# Antibody variants against a DUF190 domain-containing protein

The target is a DUF190 domain-containing protein from Ideonella: MQGFQITIFTGEGRRHGHQTMGAWLLETVRQLGIRGATLSTGVEGIGRDGRLHSAHFFELADQPVTLTLVVTEAQWALLAQALTQAQADLFYVKVPAEFGVLGAPNPPA

The starting antibody Fv, numbered sequentially along its heavy (H:) and light (L:) chains, is: VH: QITLKESGPTLVKPTQTLTLTCTFSGFSLSTSGMALSWIRQPPGKALEWLASIIGETLKVYNPSLKSRLTVTKDTSKNQVVLTMTNMDPVDTATYYCARVYKLKFDYWGQGTLVTVSS VL: DIQMTQSPSSLSTSVGDRVTITCRASQDIEDYLAWYQQKPGKAPKLLIYDADTLQSGVASRFSGSGSGTDFTFTISSLQPEDVATYFCQQVSSLPLTFGQGTKLEIK

The predicted pose of the binder on its target:
């Protein structure tokens, strides 16, 4: 099946309302009916601001957080609208992808 | 109590611009995953998706018709407007608006027949 | 664009019969397929979404199956009120596209 792999980059210190940005992202994806998203936390990274984000800092660490999912074109439209409406101001990568389930009744061509 | 109703002219002349209004109630376009779509059906033929407004601002159009279509929403009204330019007799169809929730077209208006004839 | 091809284009059968309609997508759409019933002069009515999930308020004699490119719509026991045209729709890629329809009649 055709669509996109989406990677959204944020950090543990980012919030949307009463939730962390990561938790809000997962809930948003779930509420849109999109299946199969993975939230990952990194130990360290250099953000787009050029600053080090690390769990090793003495105080509250702003650990790198990424959300990875695959979406169809129609699902991407729903997600992009939801993120834009929320003014989440998130950096993302969208890569064309072919994806599917191996061993299904209608195997990939 | 979800309702949608299409309104506008039933007869237009070739080259004229069609303006249709969908008046809806019982749901909000600001709900996450909510959209409103315009679909047409020429007599005896398949449905053709024209355009959608996702939430209140994101518009997506059928690429084959994109240059002729505009979808707008009045921020103070539960109305979505479709404008289609340069009408031709082949555009004669019943025009529907439909609610789309998480890609389910679950509620449809009754439709309005638009005839394009000189 | 993803083309949706239905078979047969028309079907005439008896009350109580099992009815089977197929829909083929030109590309893999996983389970992002819907089925609609449309009676003359009326708007389509959503029967099934996600290939096999029955919409709320729809009779249990309607069912769907399939994944990928090949999909089947079934009426387990045809009723007189089921005379209609049936359409499939893919909701994976833009533009969203519909099948050409299958006209179902009672013999």

None of these binders has been made or assayed, so every structure and binding effect is a prediction.

## H:Gly33Pro

The swap H:Gly33Pro, in CDR-H1, ranks far lower than the starting design. The glycine lies just within reach of the target's Leu32 and Leu78, while the proline mutant cannot be placed reliably on the target. Proline adds a ring and restricts the backbone, so this spot may need either the small size or the flexibility of glycine.

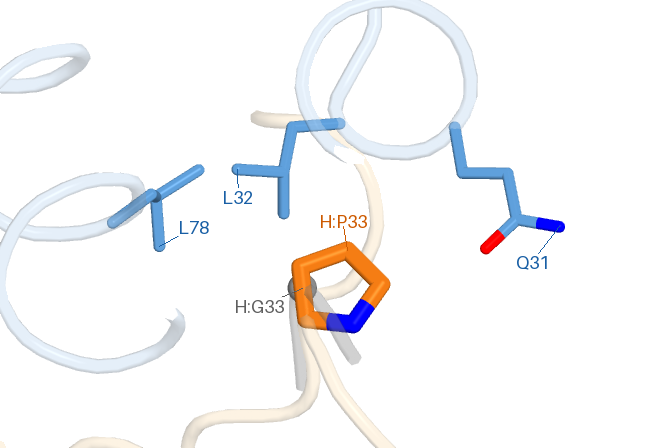
H:Gly33Pro is laid onto the earlier pose, with the old side chain gray, the new one orange and target residues Gln31, Leu32 and Leu78 blue. Dashes in these pictures mark polar contacts in a single prediction; the description keeps to bonds found in a majority of the models.

## H:Gly55Asn

With H:Gly55Asn, in CDR-H2, the modelled interaction gets much weaker. This glycine only grazes target Gln81, and with asparagine no dependable binding arrangement emerges. The added side chain might crowd the target's helix or reshape the loop, though so faint a contact cannot settle the cause.

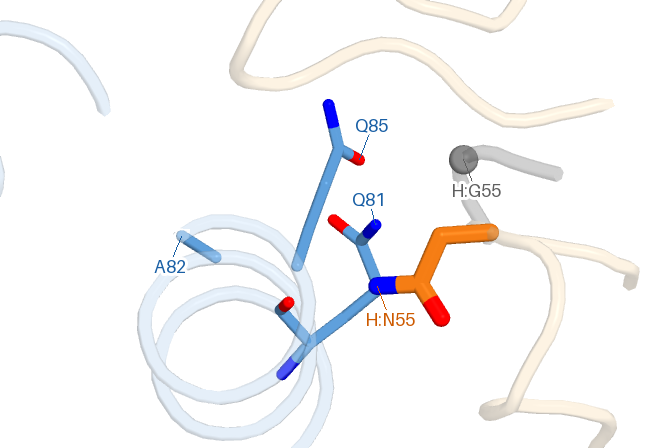
H:Gly55Asn is overlaid on the earlier pose beside target Gln81, Ala82 and Gln85.

## H:Leu58Asp and L:Leu94Glu

A mutant combining H:Leu58Asp in CDR-H2 with L:Leu94Glu in CDR-L3 comes out far behind in the prediction. H:Leu58 rests against target Ala77 and Gln81, while L:Leu94 lies against Glu73 and hydrogen-bonds to it through the backbone. The mutant's placement is uncertain. Carboxylates are costly to bury, and Glu73 could repel one nearby, but neither swap can be blamed separately.

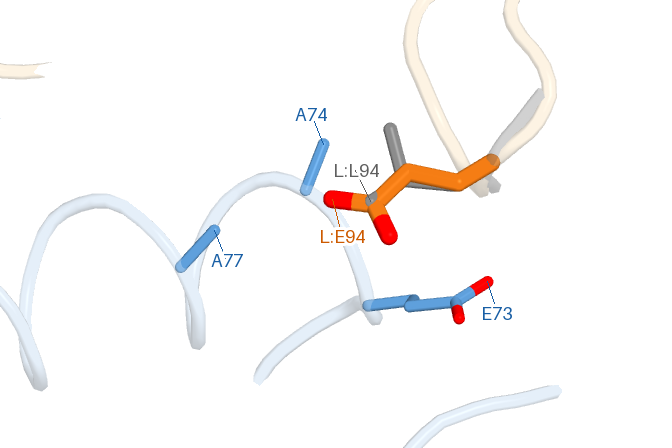
L:Leu94Glu is superimposed on the earlier pose with target Glu73, Ala74 and Ala77.

## L:Leu94Asn

The single swap L:Leu94Asn ranks far below the starting design. Leucine's contact with target Glu73 gives way to a poorly defined complex. Asparagine is neutral and has a similar branched outline, which suggests that losing nonpolar surface here is damaging even when no charge is added.

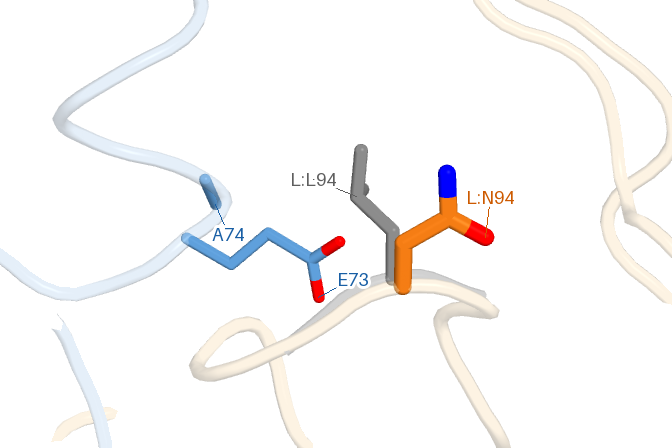
L:Leu94Asn is laid onto the earlier pose next to target Glu73 and Ala74.

## H:Ser30Asp

In CDR-H1, H:Ser30Asp makes the modelled interaction weaker. The serine uses its backbone to hydrogen-bond with target Gln85, and the mutant has no trustworthy pose. Aspartate could in principle offer the same backbone bond, so its charge or extra bulk may be the difficulty.

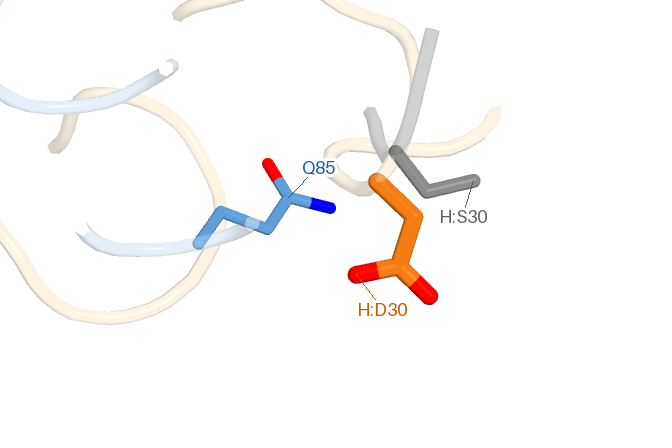
H:Ser30Asp is shown with target Gln85.

## L:Leu96Val

The CDR-L3 mutant L:Leu96Val falls far behind in the prediction, leaving the starting design as the best so far. Leucine only brushes target Ala74, yet with valine the antibody finds no convincing position. The shorter, beta-branched side chain may leave a gap or support the loop less well.

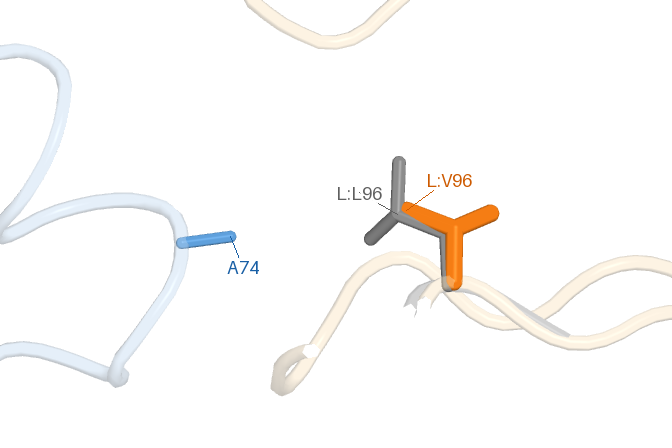
L:Leu96Val is overlaid on the earlier pose near target Ala74.

## L:Glu30Asp

With L:Glu30Asp, in CDR-L1, the modelled interaction gets much stronger, and this mutant becomes the best design so far. Both side chains lie against target Met1, but aspartate also forms a salt bridge with Arg35, in a target loop. Removing a methylene may seat the charged group more comfortably, although the appearance of a bridge does not prove that it supplies the gain.

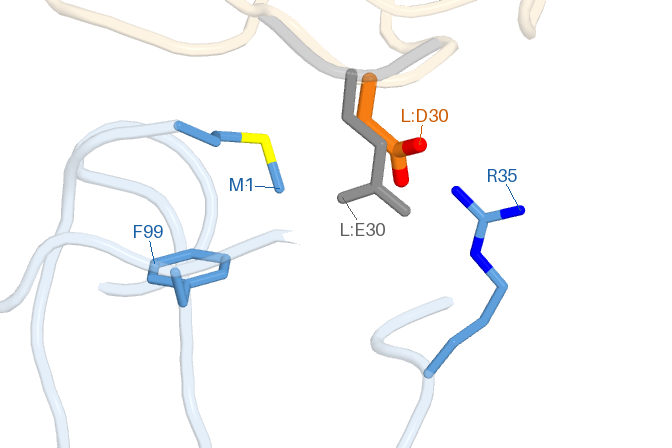
L:Glu30Asp appears with target Met1, Arg35 and Phe99.

## L:Leu94Phe

Added to that design, L:Leu94Phe ranks higher and is carried forward along with L:Asp30. Phenylalanine keeps the backbone hydrogen bond and packing with target Glu73, and extends onto Ala74 and Ala77. These small helical residues plausibly leave a shallow nonpolar surface that a broad ring covers better than leucine does. The gain comes even though L:Tyr32 stops packing against target Arg35.

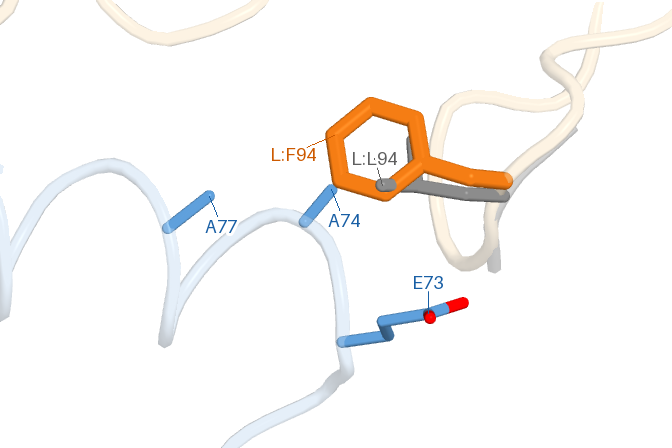
L:Leu94Phe is drawn with target Glu73, Ala74 and Ala77.

## H:Ile54Tyr

The CDR-H2 swap H:Ile54Tyr ranks lower than the best design so far. Tyrosine meets the same target residues as isoleucine, namely Ala77, Leu78 and Gln81, but the antibody shifts on the target. The larger ring gains no new partner and may fit only at some cost to the rest of the interface.

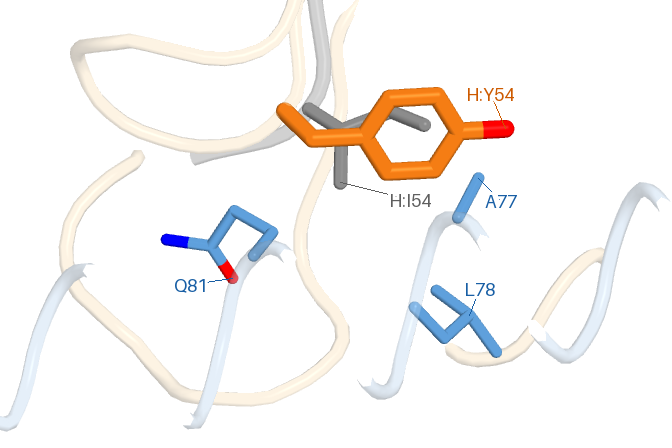
H:Ile54Tyr is shown beside target Ala77, Leu78 and Gln81.

## H:Ile54Ser

At the same position, H:Ile54Ser comes out behind in the prediction. Serine gives up isoleucine's packing against target Ala77 and Leu78 and hardly reaches Gln81. Nearby, H:Thr57 and the backbone of H:Leu58 gain hydrogen bonds to Gln81, but these apparently do not repay the loss of nonpolar contact.

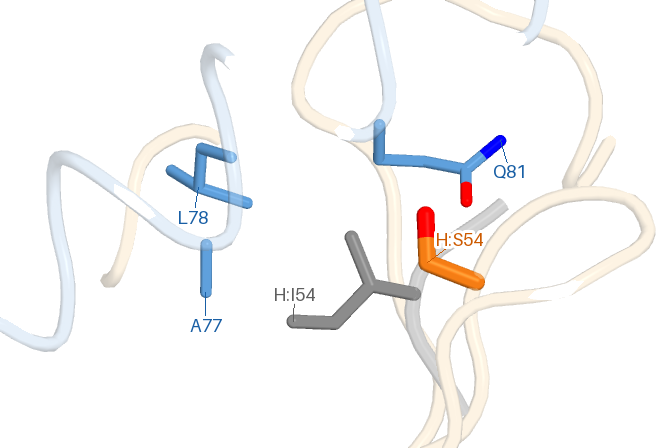
H:Ile54Ser appears with target Ala77, Leu78 and Gln81.

## L:Asp28Pro and L:Phe94Glu

Together, L:Asp28Pro in CDR-L1 and L:Phe94Glu in CDR-L3 make the modelled interaction far weaker. Beforehand, the aspartate touches target Met1 and the phenylalanine covers Glu73, Ala74 and Ala77; afterwards, no contacts can be assigned with confidence. Trading the ring for a negative charge beside Glu73 is a plausible cause, but proline may also distort its loop.

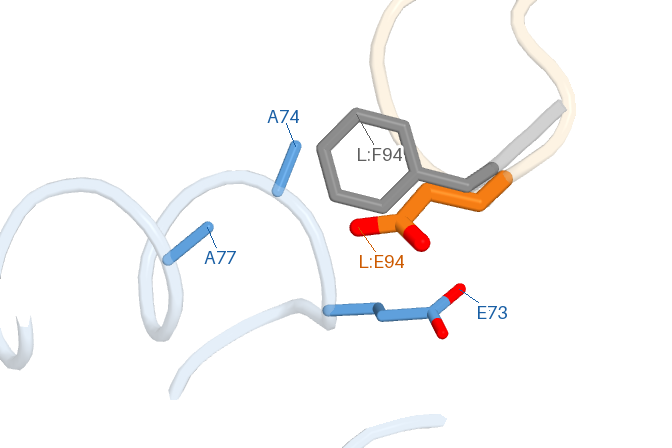
L:Phe94Glu is superimposed on the earlier pose with target Glu73, Ala74 and Ala77.

## H:Ser30Gly

The mutant H:Ser30Gly ranks about level with the best design so far, and serine stays. Glycine preserves the backbone hydrogen bond to target Gln85. The serine hydroxyl therefore seems to add little, as expected where the main chain makes the contact.

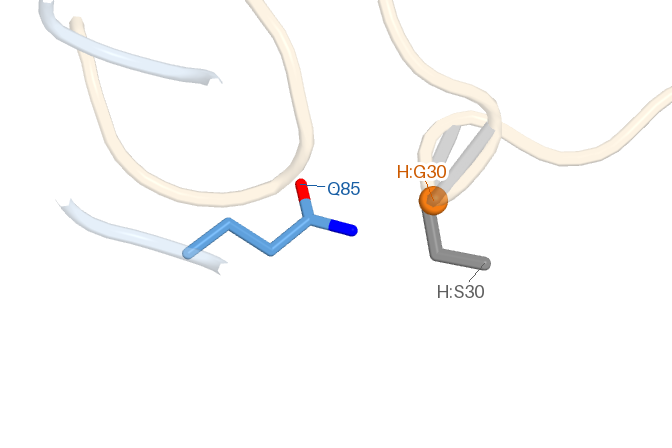
H:Ser30Gly is drawn next to target Gln85.

## H:Ile54Asn

With H:Ile54Asn, the design ranks far lower. Isoleucine's fit against target Ala77, Leu78 and Gln81 is replaced by an uncertain docking. An amide probably pays to shed water against this largely nonpolar patch. Taken with the tyrosine and serine mutants, this points to a preference for a medium-sized hydrophobic side chain.

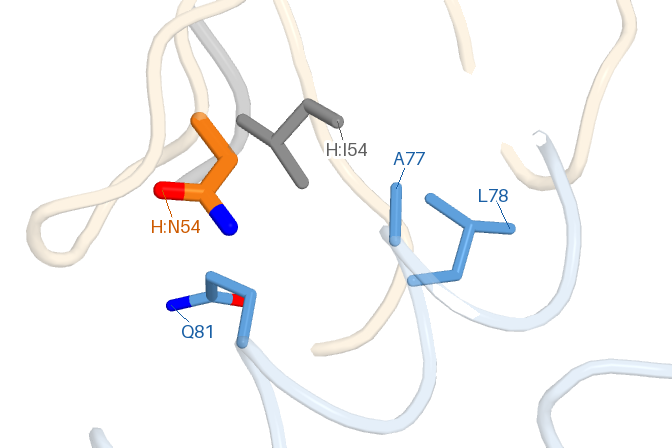
H:Ile54Asn is laid onto the earlier pose beside target Ala77, Leu78 and Gln81.

## L:Asp28Ser and L:Tyr32Asn

The CDR-L1 pair L:Asp28Ser and L:Tyr32Asn finishes far behind in the prediction. Both original residues contact target Met1, and the tyrosine also lies against Thr72 and Gln75 while hydrogen-bonding to Arg35 and Gln75. The mutant docks differently, with serine skimming Glu73 and asparagine against Ala74. Losing the well-connected tyrosine is the likelier cause, although neither swap is examined alone.

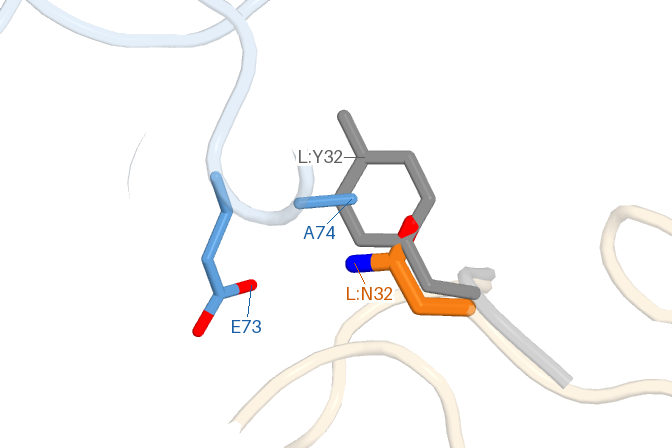
L:Tyr32Asn is shown with target Glu73 and Ala74, the old binder laid onto the new pose.

## L:Asp30Gln

The swap L:Asp30Gln leaves the modelled interaction essentially unchanged and is not adopted. Glutamine keeps the contact with target Met1 but loses the salt bridge to Arg35. The bridge alone is thus unlikely to explain aspartate's advantage over glutamate, and so is length, since glutamine is as long as glutamate. Perhaps a charge is unfavorable only at the longer reach, but the contacts leave this open.

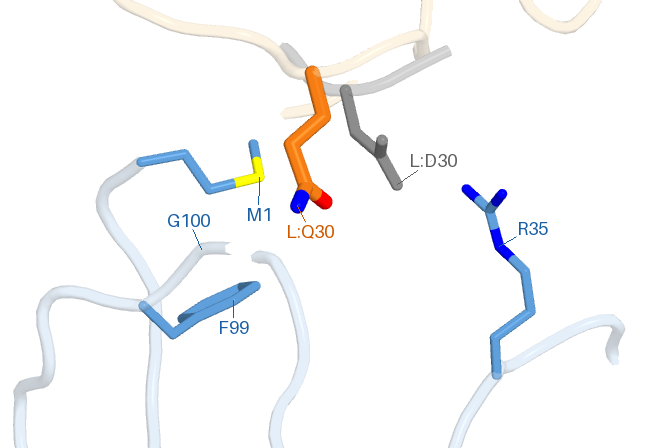
L:Asp30Gln appears among target Met1, Arg35, Phe99 and Gly100.

## H:Ser32Asn and L:Leu96Phe

Combining H:Ser32Asn in CDR-H1 with L:Leu96Phe in CDR-L3 puts the mutant ahead in the prediction, and both swaps are kept. The serine scarcely reaches target Leu32 and Ala82, whereas the longer asparagine hydrogen-bonds to Gln31. The leucine has no consistent target contact in the preceding design, whereas phenylalanine settles against Ala74. H:Thr57 also gains a hydrogen bond to target Gln81. Added reach may help at both sites, but their contributions cannot be separated.

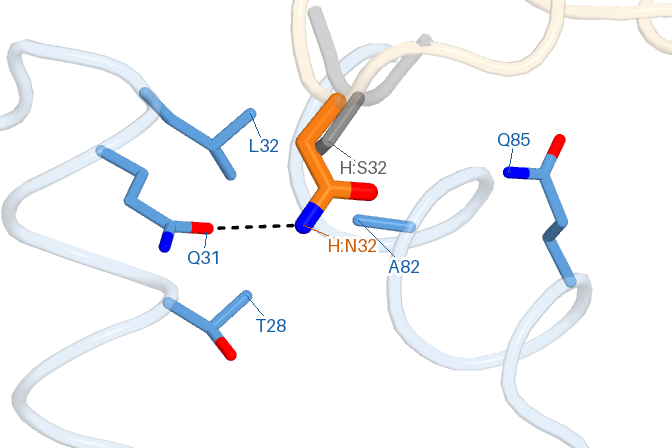
H:Ser32Asn is drawn with target Thr28, Gln31, Leu32, Ala82 and Gln85.

## L:Ser92Leu

In CDR-L3, L:Ser92Leu makes little difference to the ranking, so serine remains. Either residue sits against target Thr72 and uses its main chain to hydrogen-bond with Thr72 and the backbone of Ala74. Leucine adds contact with Met1, and L:Ser93 now meets Glu73, with no evident benefit. The unchanged backbone bonds may be what matters here.

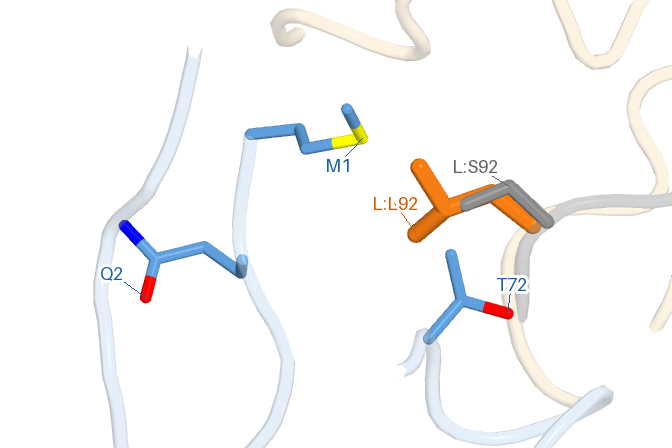
L:Ser92Leu is shown near target Met1, Gln2 and Thr72.

## L:Asp31Ile

The CDR-L1 mutant L:Asp31Ile roughly ties with the best design so far and is not carried forward. Aspartate's salt bridge to target Arg35 disappears, isoleucine finds no lasting partner, and L:Tyr32 loses its hydrogen bond to the same arginine. These polar contacts may yield little net benefit because water competes for them.

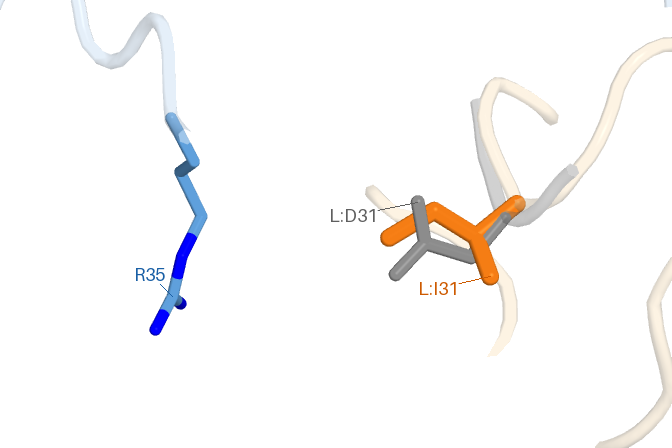
L:Asp31Ile appears beside target Arg35.

## The best design and what the target favors

The best design overall carries H:Ser32Asn, L:Glu30Asp, L:Leu94Phe and L:Leu96Phe. It ranks far higher than the starting design, and its interface is predicted with confidence.

Its sequence is: VH: QITLKESGPTLVKPTQTLTLTCTFSGFSLSTNGMALSWIRQPPGKALEWLASIIGETLKVYNPSLKSRLTVTKDTSKNQVVLTMTNMDPVDTATYYCARVYKLKFDYWGQGTLVTVSS VL: DIQMTQSPSSLSTSVGDRVTITCRASQDIDDYLAWYQQKPGKAPKLLIYDADTLQSGVASRFSGSGSGTDFTFTISSLQPEDVATYFCQQVSSFPFTFGQGTKLEIK

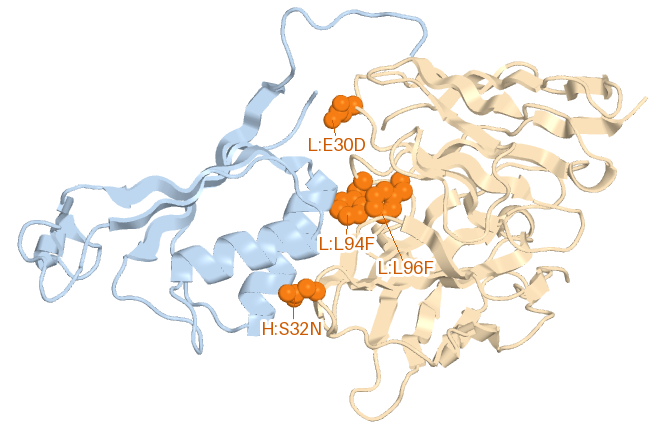
The whole final complex shows the target in pale blue, the binder in pale orange and the side chains that differ from the start as orange spheres.

The predictions favor nonpolar coverage of the target's helical surface from Glu73 to Gln81. That means an aromatic ring at L:94 and a medium-sized hydrophobic residue at H:54, with H:Leu58, H:Leu103 and L:Phe96 covering neighboring parts of the same surface. L:Tyr32 appears to anchor the adjoining patch around target Met1, Thr72 and Gln75.

Hydrogen bonds border this core. H:Asn32 and H:Lys102 engage target Gln31, and H:Thr57 engages Gln81. H:30 and L:92 bond through their backbones and tolerate glycine and leucine, respectively. At L:30, aspartate or glutamine is favored over glutamate. The salt bridges to target Arg35 seem individually dispensable, and the final model keeps the one from L:Asp31 but not that from L:Asp30.

The predictions argue against asparagine at L:94, and probably glutamate too, as well as polar or oversized residues at H:54, aspartate at H:30 and valine at L:96. They also favor keeping H:Gly33 and H:Gly55, where the tested replacements are costly even though the glycines themselves hardly contact the target.